Engineer: What surface of the target does this binder cover? The target is a bacterial transcriptional regulator of the MarR family, and the binder is a 66-residue minibinder.

Target: MKEELLLSNQICFLVYRLDREIQASYRPLLDVLGLTYPQYLVMLVLWELGQAEVGKLCSLLNLDTGTISPLLKRLEKSGLIHRKRSEQDERVVVVSLTDAGKALEEQALSVPQHMYSCLFHNAEEYVALKQMLGNYIDRLSS

Starting binder: SPPTLPRADARAMLGLLRYLLRLKEAGEAKDPARSRRQFESFAAYVLRHAEPESRAEAERLWREYQ

The two are predicted to dock like this:
Amino acid sequence: MKEELLLSNQICFLVYRLDREIQASYRPLLDVLGLTYPQYLVMLVLWELGQAEVGKLCSLLNLDTGTISPLLKRLEKSGLIHRKRSEQDERVVVVSLTDAGKALEEQALSVPQHMYSCLFHNAEEYVALKQMLGNYIDRLSS
Amino acid sequence: SPPTLPRADARAMLGLLRYLLRLKEAGEAKDPARSRRQFESFAAYVLRHAEPESRAEAERLWREYQ
Repeated sequence: MKEELLLSNQICFLVYRLDREIQASYRPLLDVLGLTYPQYLVMLVLWELGQAEVGKLCSLLNLDTGTISPLLKRLEKSGLIHRKRSEQDERVVVVSLTDAGKALEEQALSVPQHMYSCLFHNAEEYVALKQMLGNYIDRLSS
Repeated sequence: SPPTLPRADARAMLGLLRYLLRLKEAGEAKDPARSRRQFESFAAYVLRHAEPESRAEAERLWREYQ
């Protein structure tokens, strides 16, 4: 038996498992809003920016167009966004919030607040985890 | 000394403090002692490390939590 290959010794598996546990914790909160987790991430970008090109959404969320297009179609069908071709370049699609999409932001405030209360016992844990995850992401993406 | 906690992080921590206060006021905290310890940790951290505006808000929230 090679101990280096035991699952319990794979630190990368801990990251994988943590992500899945976080998404599972989000699920009941996001169900109240009518959003999946990827849709919620799209909404977070739009609440910050008001509107964005599809290419910008892909870049910020590290998703390809094949993944994001179905998410946007469902958000549009739900009445939360509009998709419109750019006046400057009709090959570019711009995504913007509807009034319903804008109004949902206030209801969504409780989601990160609840998640923080579940995840972090104290502020030192928050700061340490944020710094550590940010460092590894920067290291791997350079 | 200058603040060492970025403003965005201070805002997130203040949001958590408001949430914990609402839970206390509504009697909805599942573990009130844990919620109080969590509140005190995050409030103390903001008071120690954040810019003055965020510190003032944390002081106000702390007084309300009592």

Analyst: It covers two helical stretches and the loop between them, from Q113 to K130. The binder's first helix meets this patch with D9, A12, M13, L16 and Y19, and its second with R34, Q38, S41, F42 and Y45. Every residue I name from 113 upward is the target's, and the lower numbers are the binder's. Both the structures and the changes in binding are computed, not measured.

Engineer: Each mutant is compared with its parent, the best design so far. Will R11A, L16V and Y19L let the binder engage the target more strongly?

Analyst: Yes, more strongly in the prediction, so this mutant becomes the parent. V16 keeps leucine's contacts with Y116 and S117. L19 still lies against Q113 and H114, but gives up tyrosine's hydrogen bond to H114 and its contact with S117. Position 11 stays off the interface. Nearby, A12 gains Y126, while F42 loses it and R34 and Q38 shed contacts with S117. Smaller side chains may let the first helix settle better, though no single swap can take the credit.

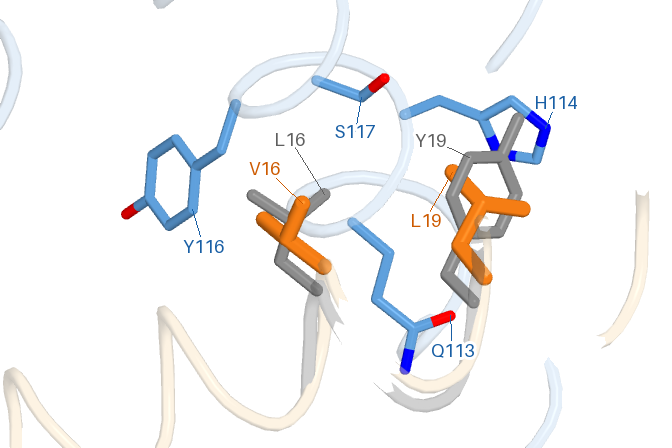
Y19L and L16V beside Q113, H114, Y116 and S117, with old side chains gray, new ones orange and target residues blue. The close-ups each come from a single predicted structure, whose polar contacts are dashed; only those that persist from model to model count as bonds in the text.

Engineer: I'm worried F42M with Y45F might wreck binding. Should I be?

Analyst: Yes, binding is predicted to worsen, and the parent stays. M42 trades A123 for F120 while keeping N122, and F45 retains tyrosine's contacts with A123, E124 and V127. S41 loses N122 and its hydrogen bond to the A123 backbone, and D9 fits less closely against K130. The second helix may have shifted, through either swap.

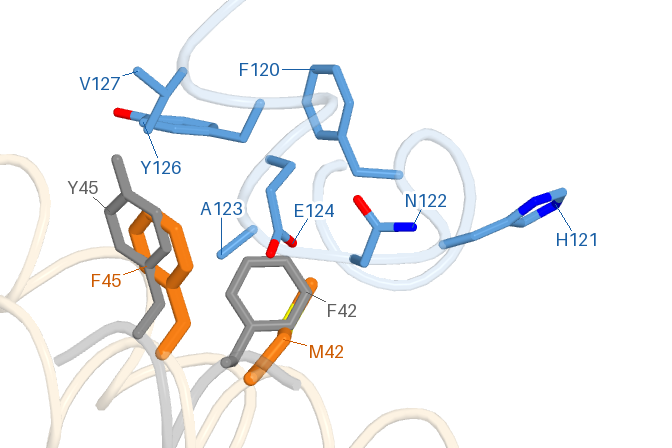
F42M and Y45F beside the target stretch from F120 to V127.

Engineer: Claim: the mutant with D9W, L19I and S41D binds about as well as the parent. True or false?

Analyst: False; it is predicted to bind far worse. I19 and D41 keep their predecessors' contacts. W9 spreads over Y126, V127, K130 and Q131, but lacks aspartate's hydrogen bond to Y126 and salt bridge with K130. I suspect the added surface cannot repay those polar bonds, though the other swaps may contribute.

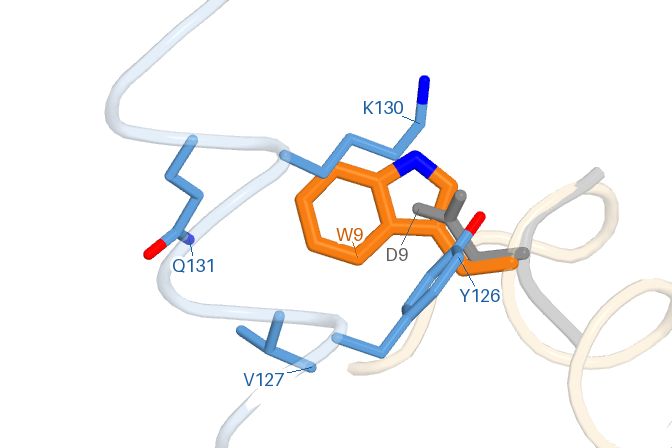
D9W with Y126, V127, K130 and Q131.

Engineer: With A12P and L20F, does the binder become less sticky toward the target?

Analyst: Yes, much less sticky in the model. P12 still meets Y116 and Y126, and F20 rests on S117, which leucine only grazes. But D9 loses its hold on Y126, hydrogen bond included. Proline lacks the backbone NH that a helix needs, so it may distort this turn, although F20 could share the blame.

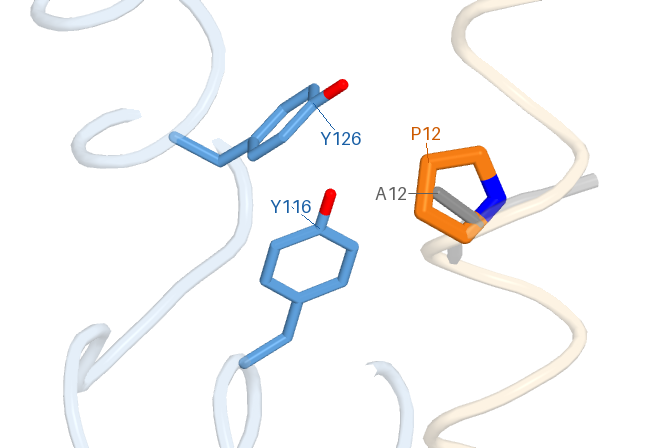
A12P with Y116 and Y126.

Engineer: Does D9G make this a weaker binder?

Analyst: Yes, a far weaker one by prediction. Glycine only brushes Y126, with neither the hydrogen bond nor the salt bridge to K130, and a new contact between Q38 and S117 does not compensate. This lone swap suggests that the carboxylate is an anchor, though glycine may also loosen the helix.

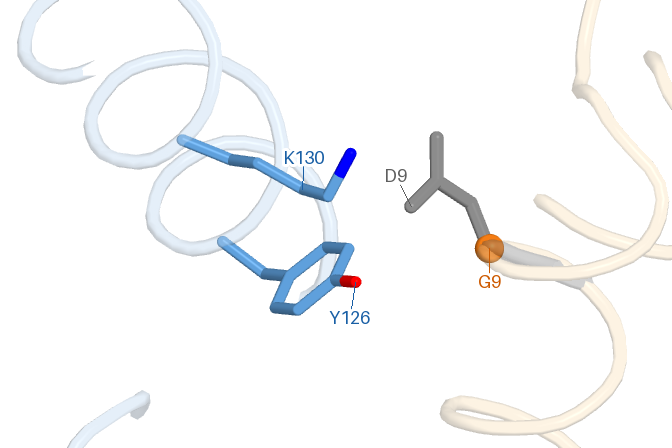
D9G with Y126 and K130.

Engineer: Will S1Q and R34I tighten the binder's grip?

Analyst: No, the predicted grip is about the same, so the parent stays. Position 1 makes no lasting contact with either side chain. In the parent, R34 hydrogen-bonds to H121, whereas I34 stays clear of the target. That bond seems dispensable, perhaps because water competes well for an exposed arginine.

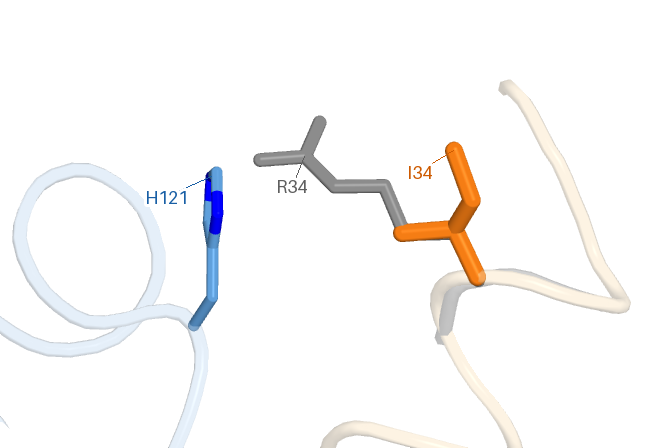
R34I with H121.

Engineer: Should I worry that V16F might wreck binding?

Analyst: Yes, binding is predicted to worsen greatly. F16 meets Y116 and S117, as valine does, but A12 loses Y126. F42 regains Y126 and R34 again bonds to the S117 backbone, both features of the starting design. The ring probably takes up too much room and props the first helix away from its preferred seat.

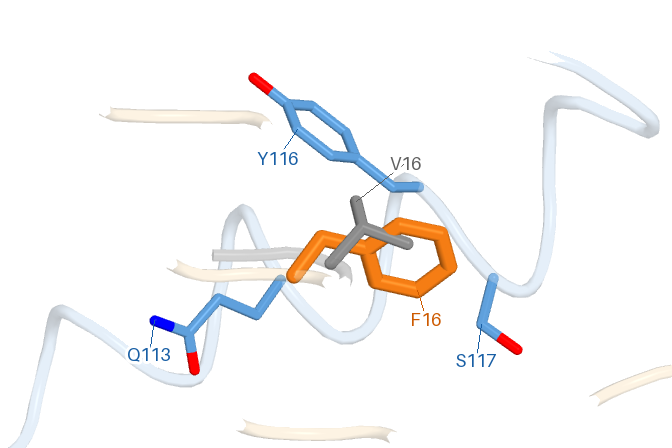
V16F with Q113, Y116 and S117.

Engineer: True or false: the mutant with Q38M, F42P and Y45I binds about as well as the parent?

Analyst: False; it is expected to bind far worse. The model finds no reliable placement for it, so I cannot describe new contacts. Methionine cannot reproduce Q38's hydrogen bonds to the backbone of S117 and F120, proline puts a helix breaker where F42 meets N122 and A123, and isoleucine removes the ring lying over A123, E124 and V127. Any of these could matter.

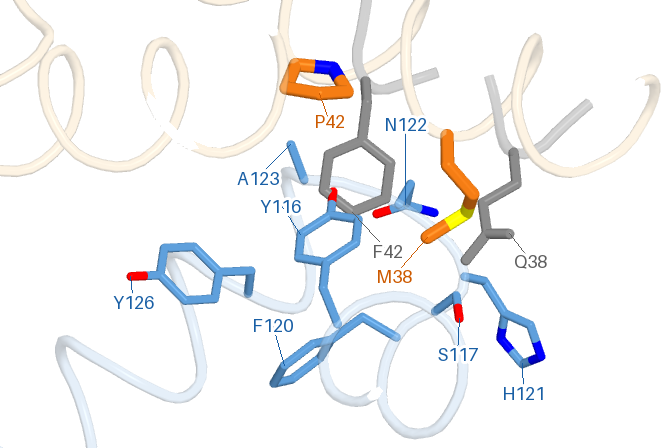
Q38M and F42P with target residues including S117, F120, N122 and A123.

Engineer: Does F42Q alone leave the binder less sticky?

Analyst: Yes, far less sticky in the prediction, and again the bound arrangement is uncertain. Glutamine suits a helix, so backbone strain is an unlikely explanation. More probably, the interface needs the hydrophobic ring against N122 and A123, and a flexible polar amide cannot stand in for it.

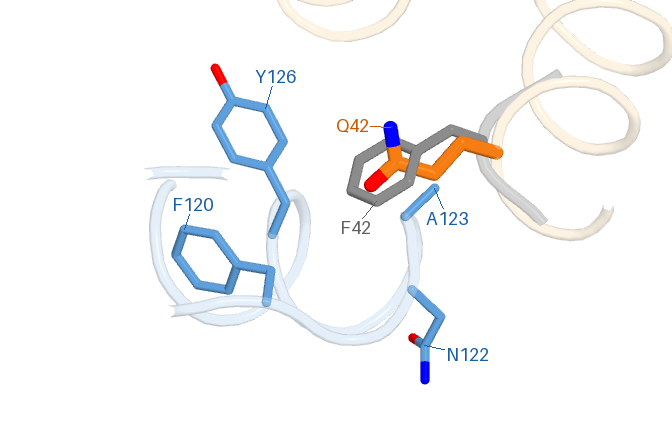
F42Q with F120, N122, A123 and Y126.

Engineer: Do R34L and F39A make it a weaker binder?

Analyst: No, a stronger one in the model, and this mutant is the new parent. L34 lies against H121 in place of arginine's hydrogen bond, and Q38 now touches H121 too. Position 39 has no persistent target contact before or after. Covering the histidine ring with leucine may help, which would fit the neutral result when I34 misses it, but F39A could also act indirectly.

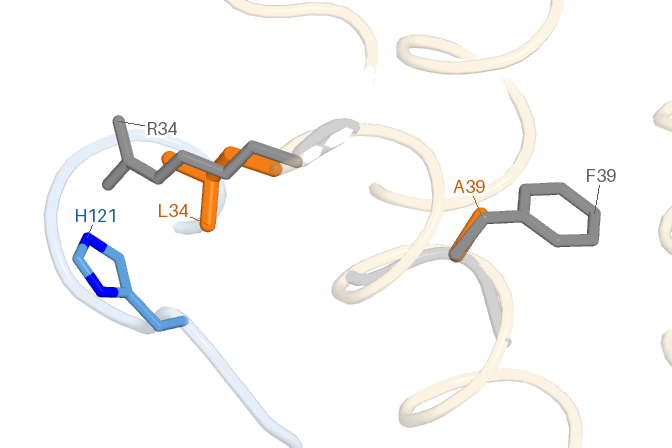
R34L and F39A with H121.

Engineer: Will L19F, L34V and Y45L let it engage more strongly?

Analyst: No, much less strongly by prediction. F19 adds S117 to its contacts, and S41 gains a hydrogen bond to E124. However, V34 falls short of H121, Q38 also leaves that histidine, and L45 no longer reaches V127. Shortening two side chains on the second helix plausibly costs coverage, while the ring at 19 may crowd the first.

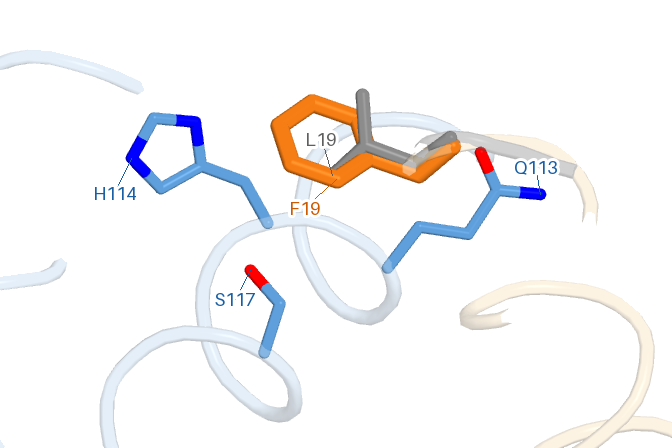
L19F with Q113, H114 and S117.

Engineer: I'm worried about L34F, F42M and Y45W together. Should I be?

Analyst: Yes, predicted binding falls sharply. F34 keeps H121, and M42 keeps N122 and A123. W45 holds A123 and V127 but loses E124. On the other helix, D9 loses its hydrogen bond to Y126 and its close fit against K130. The new shapes may tilt the whole binder, but I cannot single out a swap.

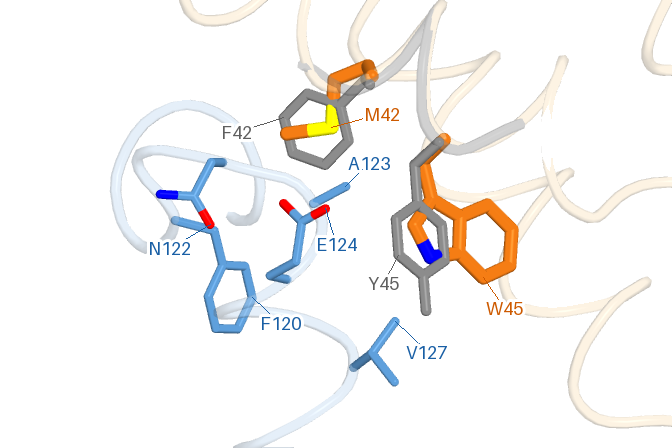
Y45W and F42M with F120, N122, A123, E124 and V127.

Engineer: Claim: the mutant with D9A and L19Q binds about equally with the parent. True or false?

Analyst: False; its computed binding is far worse. Q19 keeps Q113 and H114 and adds S117, while A9 scarcely reaches Y126 and cannot pair with K130. Alanine favors helices, so this supports the idea that position 9 needs its carboxylate, with the caveat that glutamine at 19 may hurt too.

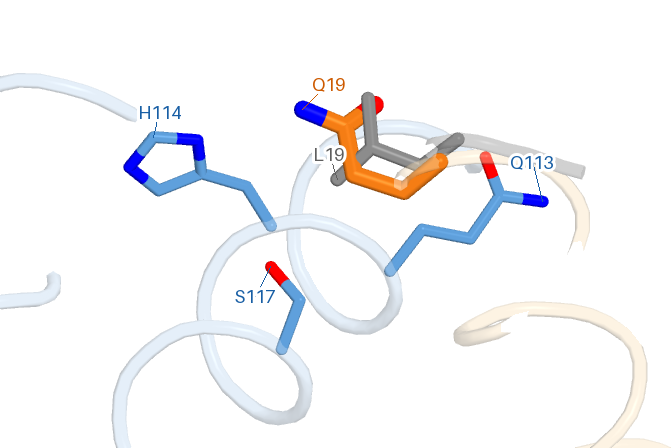
L19Q with Q113, H114 and S117.

Engineer: With V16L, does the binder become less sticky?

Analyst: Yes, much less sticky in the model. Restoring the original leucine keeps Y116 but loses S117. A12 also leaves Y116, and D9 loses its hydrogen bond to Y126 and some contact with K130. A slightly longer side chain apparently disturbs the helix two turns away, which suggests that L16V contributes to the first mutant's gain.

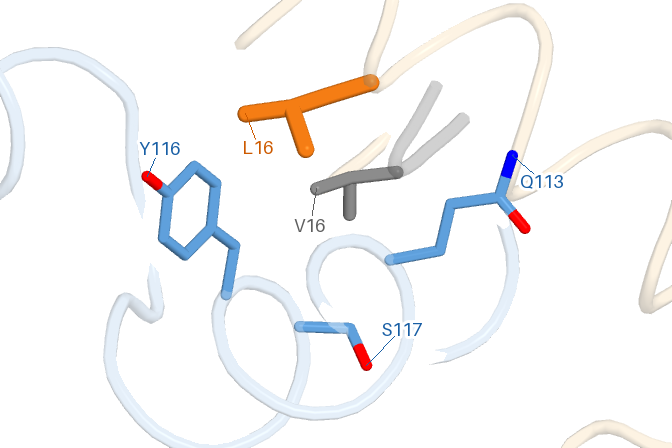
V16L with Q113, Y116 and S117.

Engineer: Does V16A weaken the binder?

Analyst: Yes, greatly, according to the prediction. Alanine only skims Q113 and Y116, and the contacts of A12 with Y126, Y45 with E124 and D9 with K130 all slacken. I infer a narrow size window at 16: alanine underfills the space, leucine and phenylalanine overfill it, and valine fits.

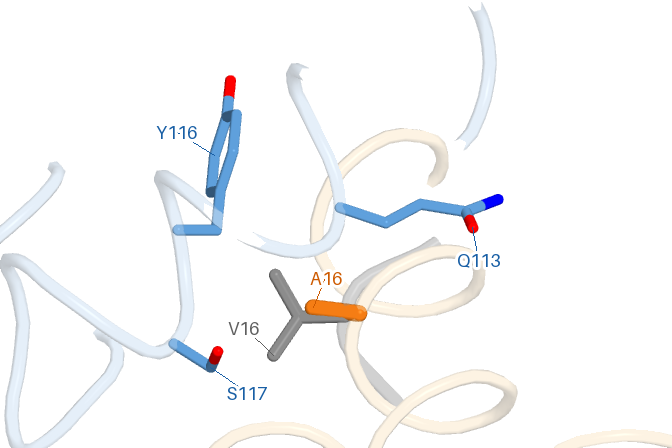
V16A with Q113, Y116 and S117.

Engineer: Will A43S let the binder engage the target more strongly?

Analyst: Yes, more strongly in the prediction, and it becomes the parent. Neither alanine nor serine at this position on the second helix makes sustained contact with the target, so the contacts do not explain the gain.

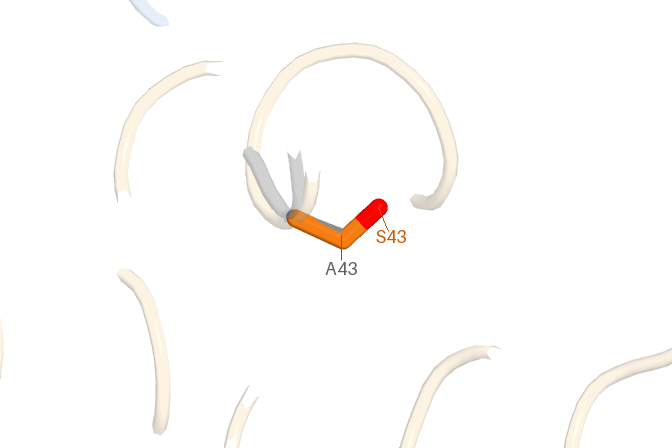
A43S, with no target residue close enough to be drawn.

Engineer: Should I worry that Q38H might wreck binding?

Analyst: Yes, it is predicted to worsen by a lot. Glutamine hydrogen-bonds to the backbone of S117 and F120. Histidine bonds to the H121 backbone instead, and although it still touches H121, L34 no longer does. The rigid ring probably cannot match the reach and geometry of the amide where the target's helix turns into the loop.

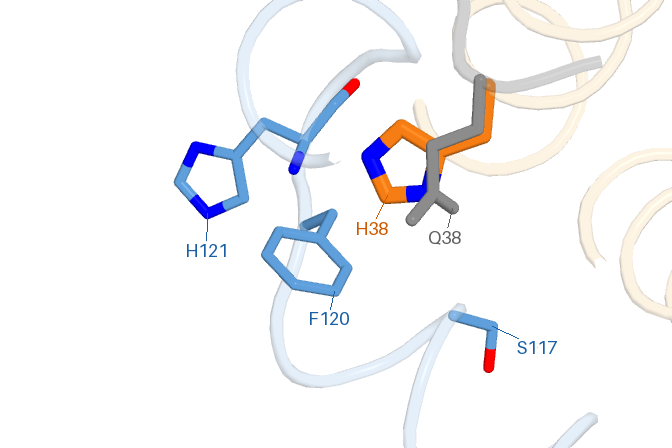
Q38H with S117, F120 and H121.

Engineer: True or false: the mutant with A12E and Y45F binds about as well as the parent?

Analyst: False; the model has it binding far worse. Alanine at 12 touches both Y116 and Y126, whereas glutamate keeps only Y116. A long, charged side chain probably suits that aromatic spot poorly. F45 preserves tyrosine's contacts, but both mutants carrying it fare worse, so the missing hydroxyl may matter as well.

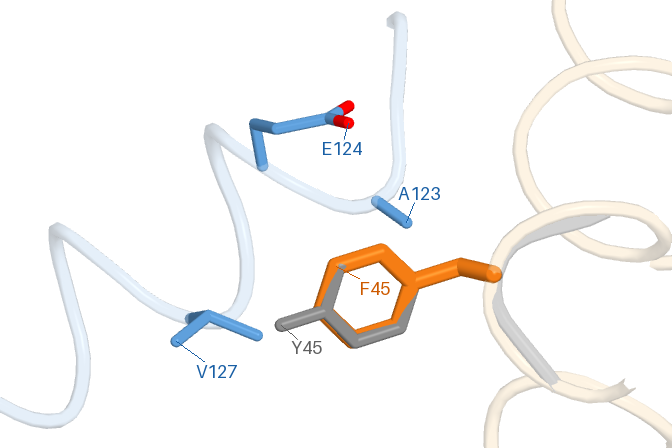
Y45F with A123, E124 and V127.

Engineer: With L19N and S41R, does the binder become less sticky?

Analyst: Yes, far less sticky by prediction. N19 keeps Q113 and gains a hydrogen bond to S117, but leaves H114. R41 still meets N122 but loses serine's hydrogen bond to the A123 backbone, while F42 picks up F120. Losing either the nonpolar cover on H114 or that short backbone link could account for it.

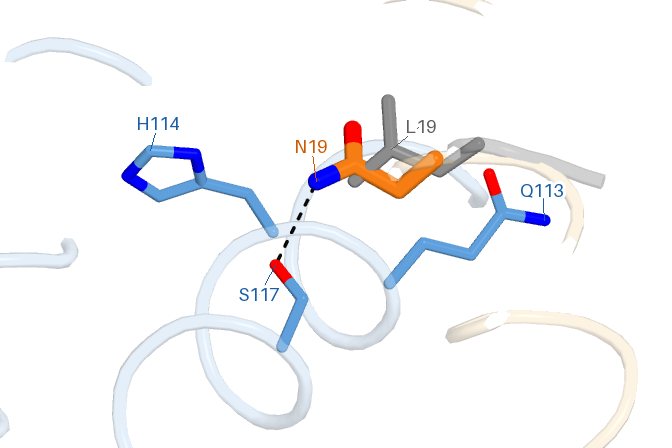
L19N with Q113, H114 and S117.

Engineer: Which design is best overall?

Analyst: The one carrying R11A, L16V, Y19L, R34L, F39A and A43S. It is predicted to bind far better than the start, with a confidently modelled interface.

Final binder: SPPTLPRADAAAMLGVLRLLLRLKEAGEAKDPALSRRQAESFSAYVLRHAEPESRAEAERLWREYQ

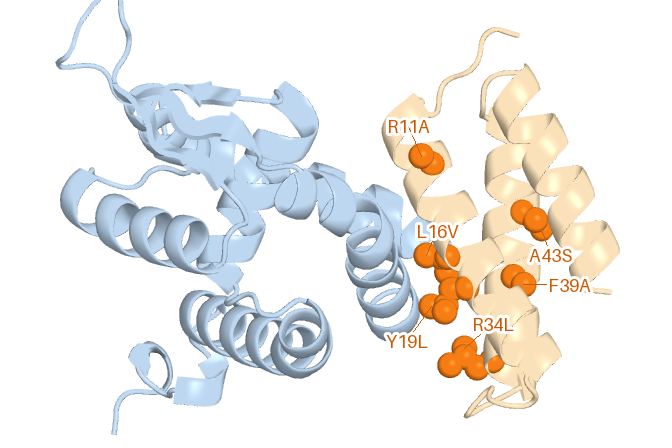
The whole final complex, with the target pale blue, the binder pale orange and side chains that differ from the start as orange spheres.

Engineer: What does this target want from a binder?

Analyst: On the first helix, the predictions favor aspartate at 9 to pair with Y126 and K130, and valine at 16 against Y116 and S117. On the second, they favor glutamine at 38 to bond with the S117 and F120 backbone, and phenylalanine at 42 over N122 and A123. Single swaps support all four.

With less certainty, since these change only alongside other swaps, they favor alanine at 12 by the two tyrosines, leucine at 19 on Q113 and H114, leucine at 34 on H121, serine at 41 by the A123 backbone, and tyrosine at 45 across A123, E124 and V127. M13 touches A123 and Y126 but is never varied, and serine at 43 helps for no visible reason.

They argue against removing the charge at 9, resizing 16, replacing the amide at 38, making 42 polar or, probably, putting proline in either helix. Touching more of the target is no guarantee of better predicted binding, especially when it costs a well-placed hydrogen bond or salt bridge.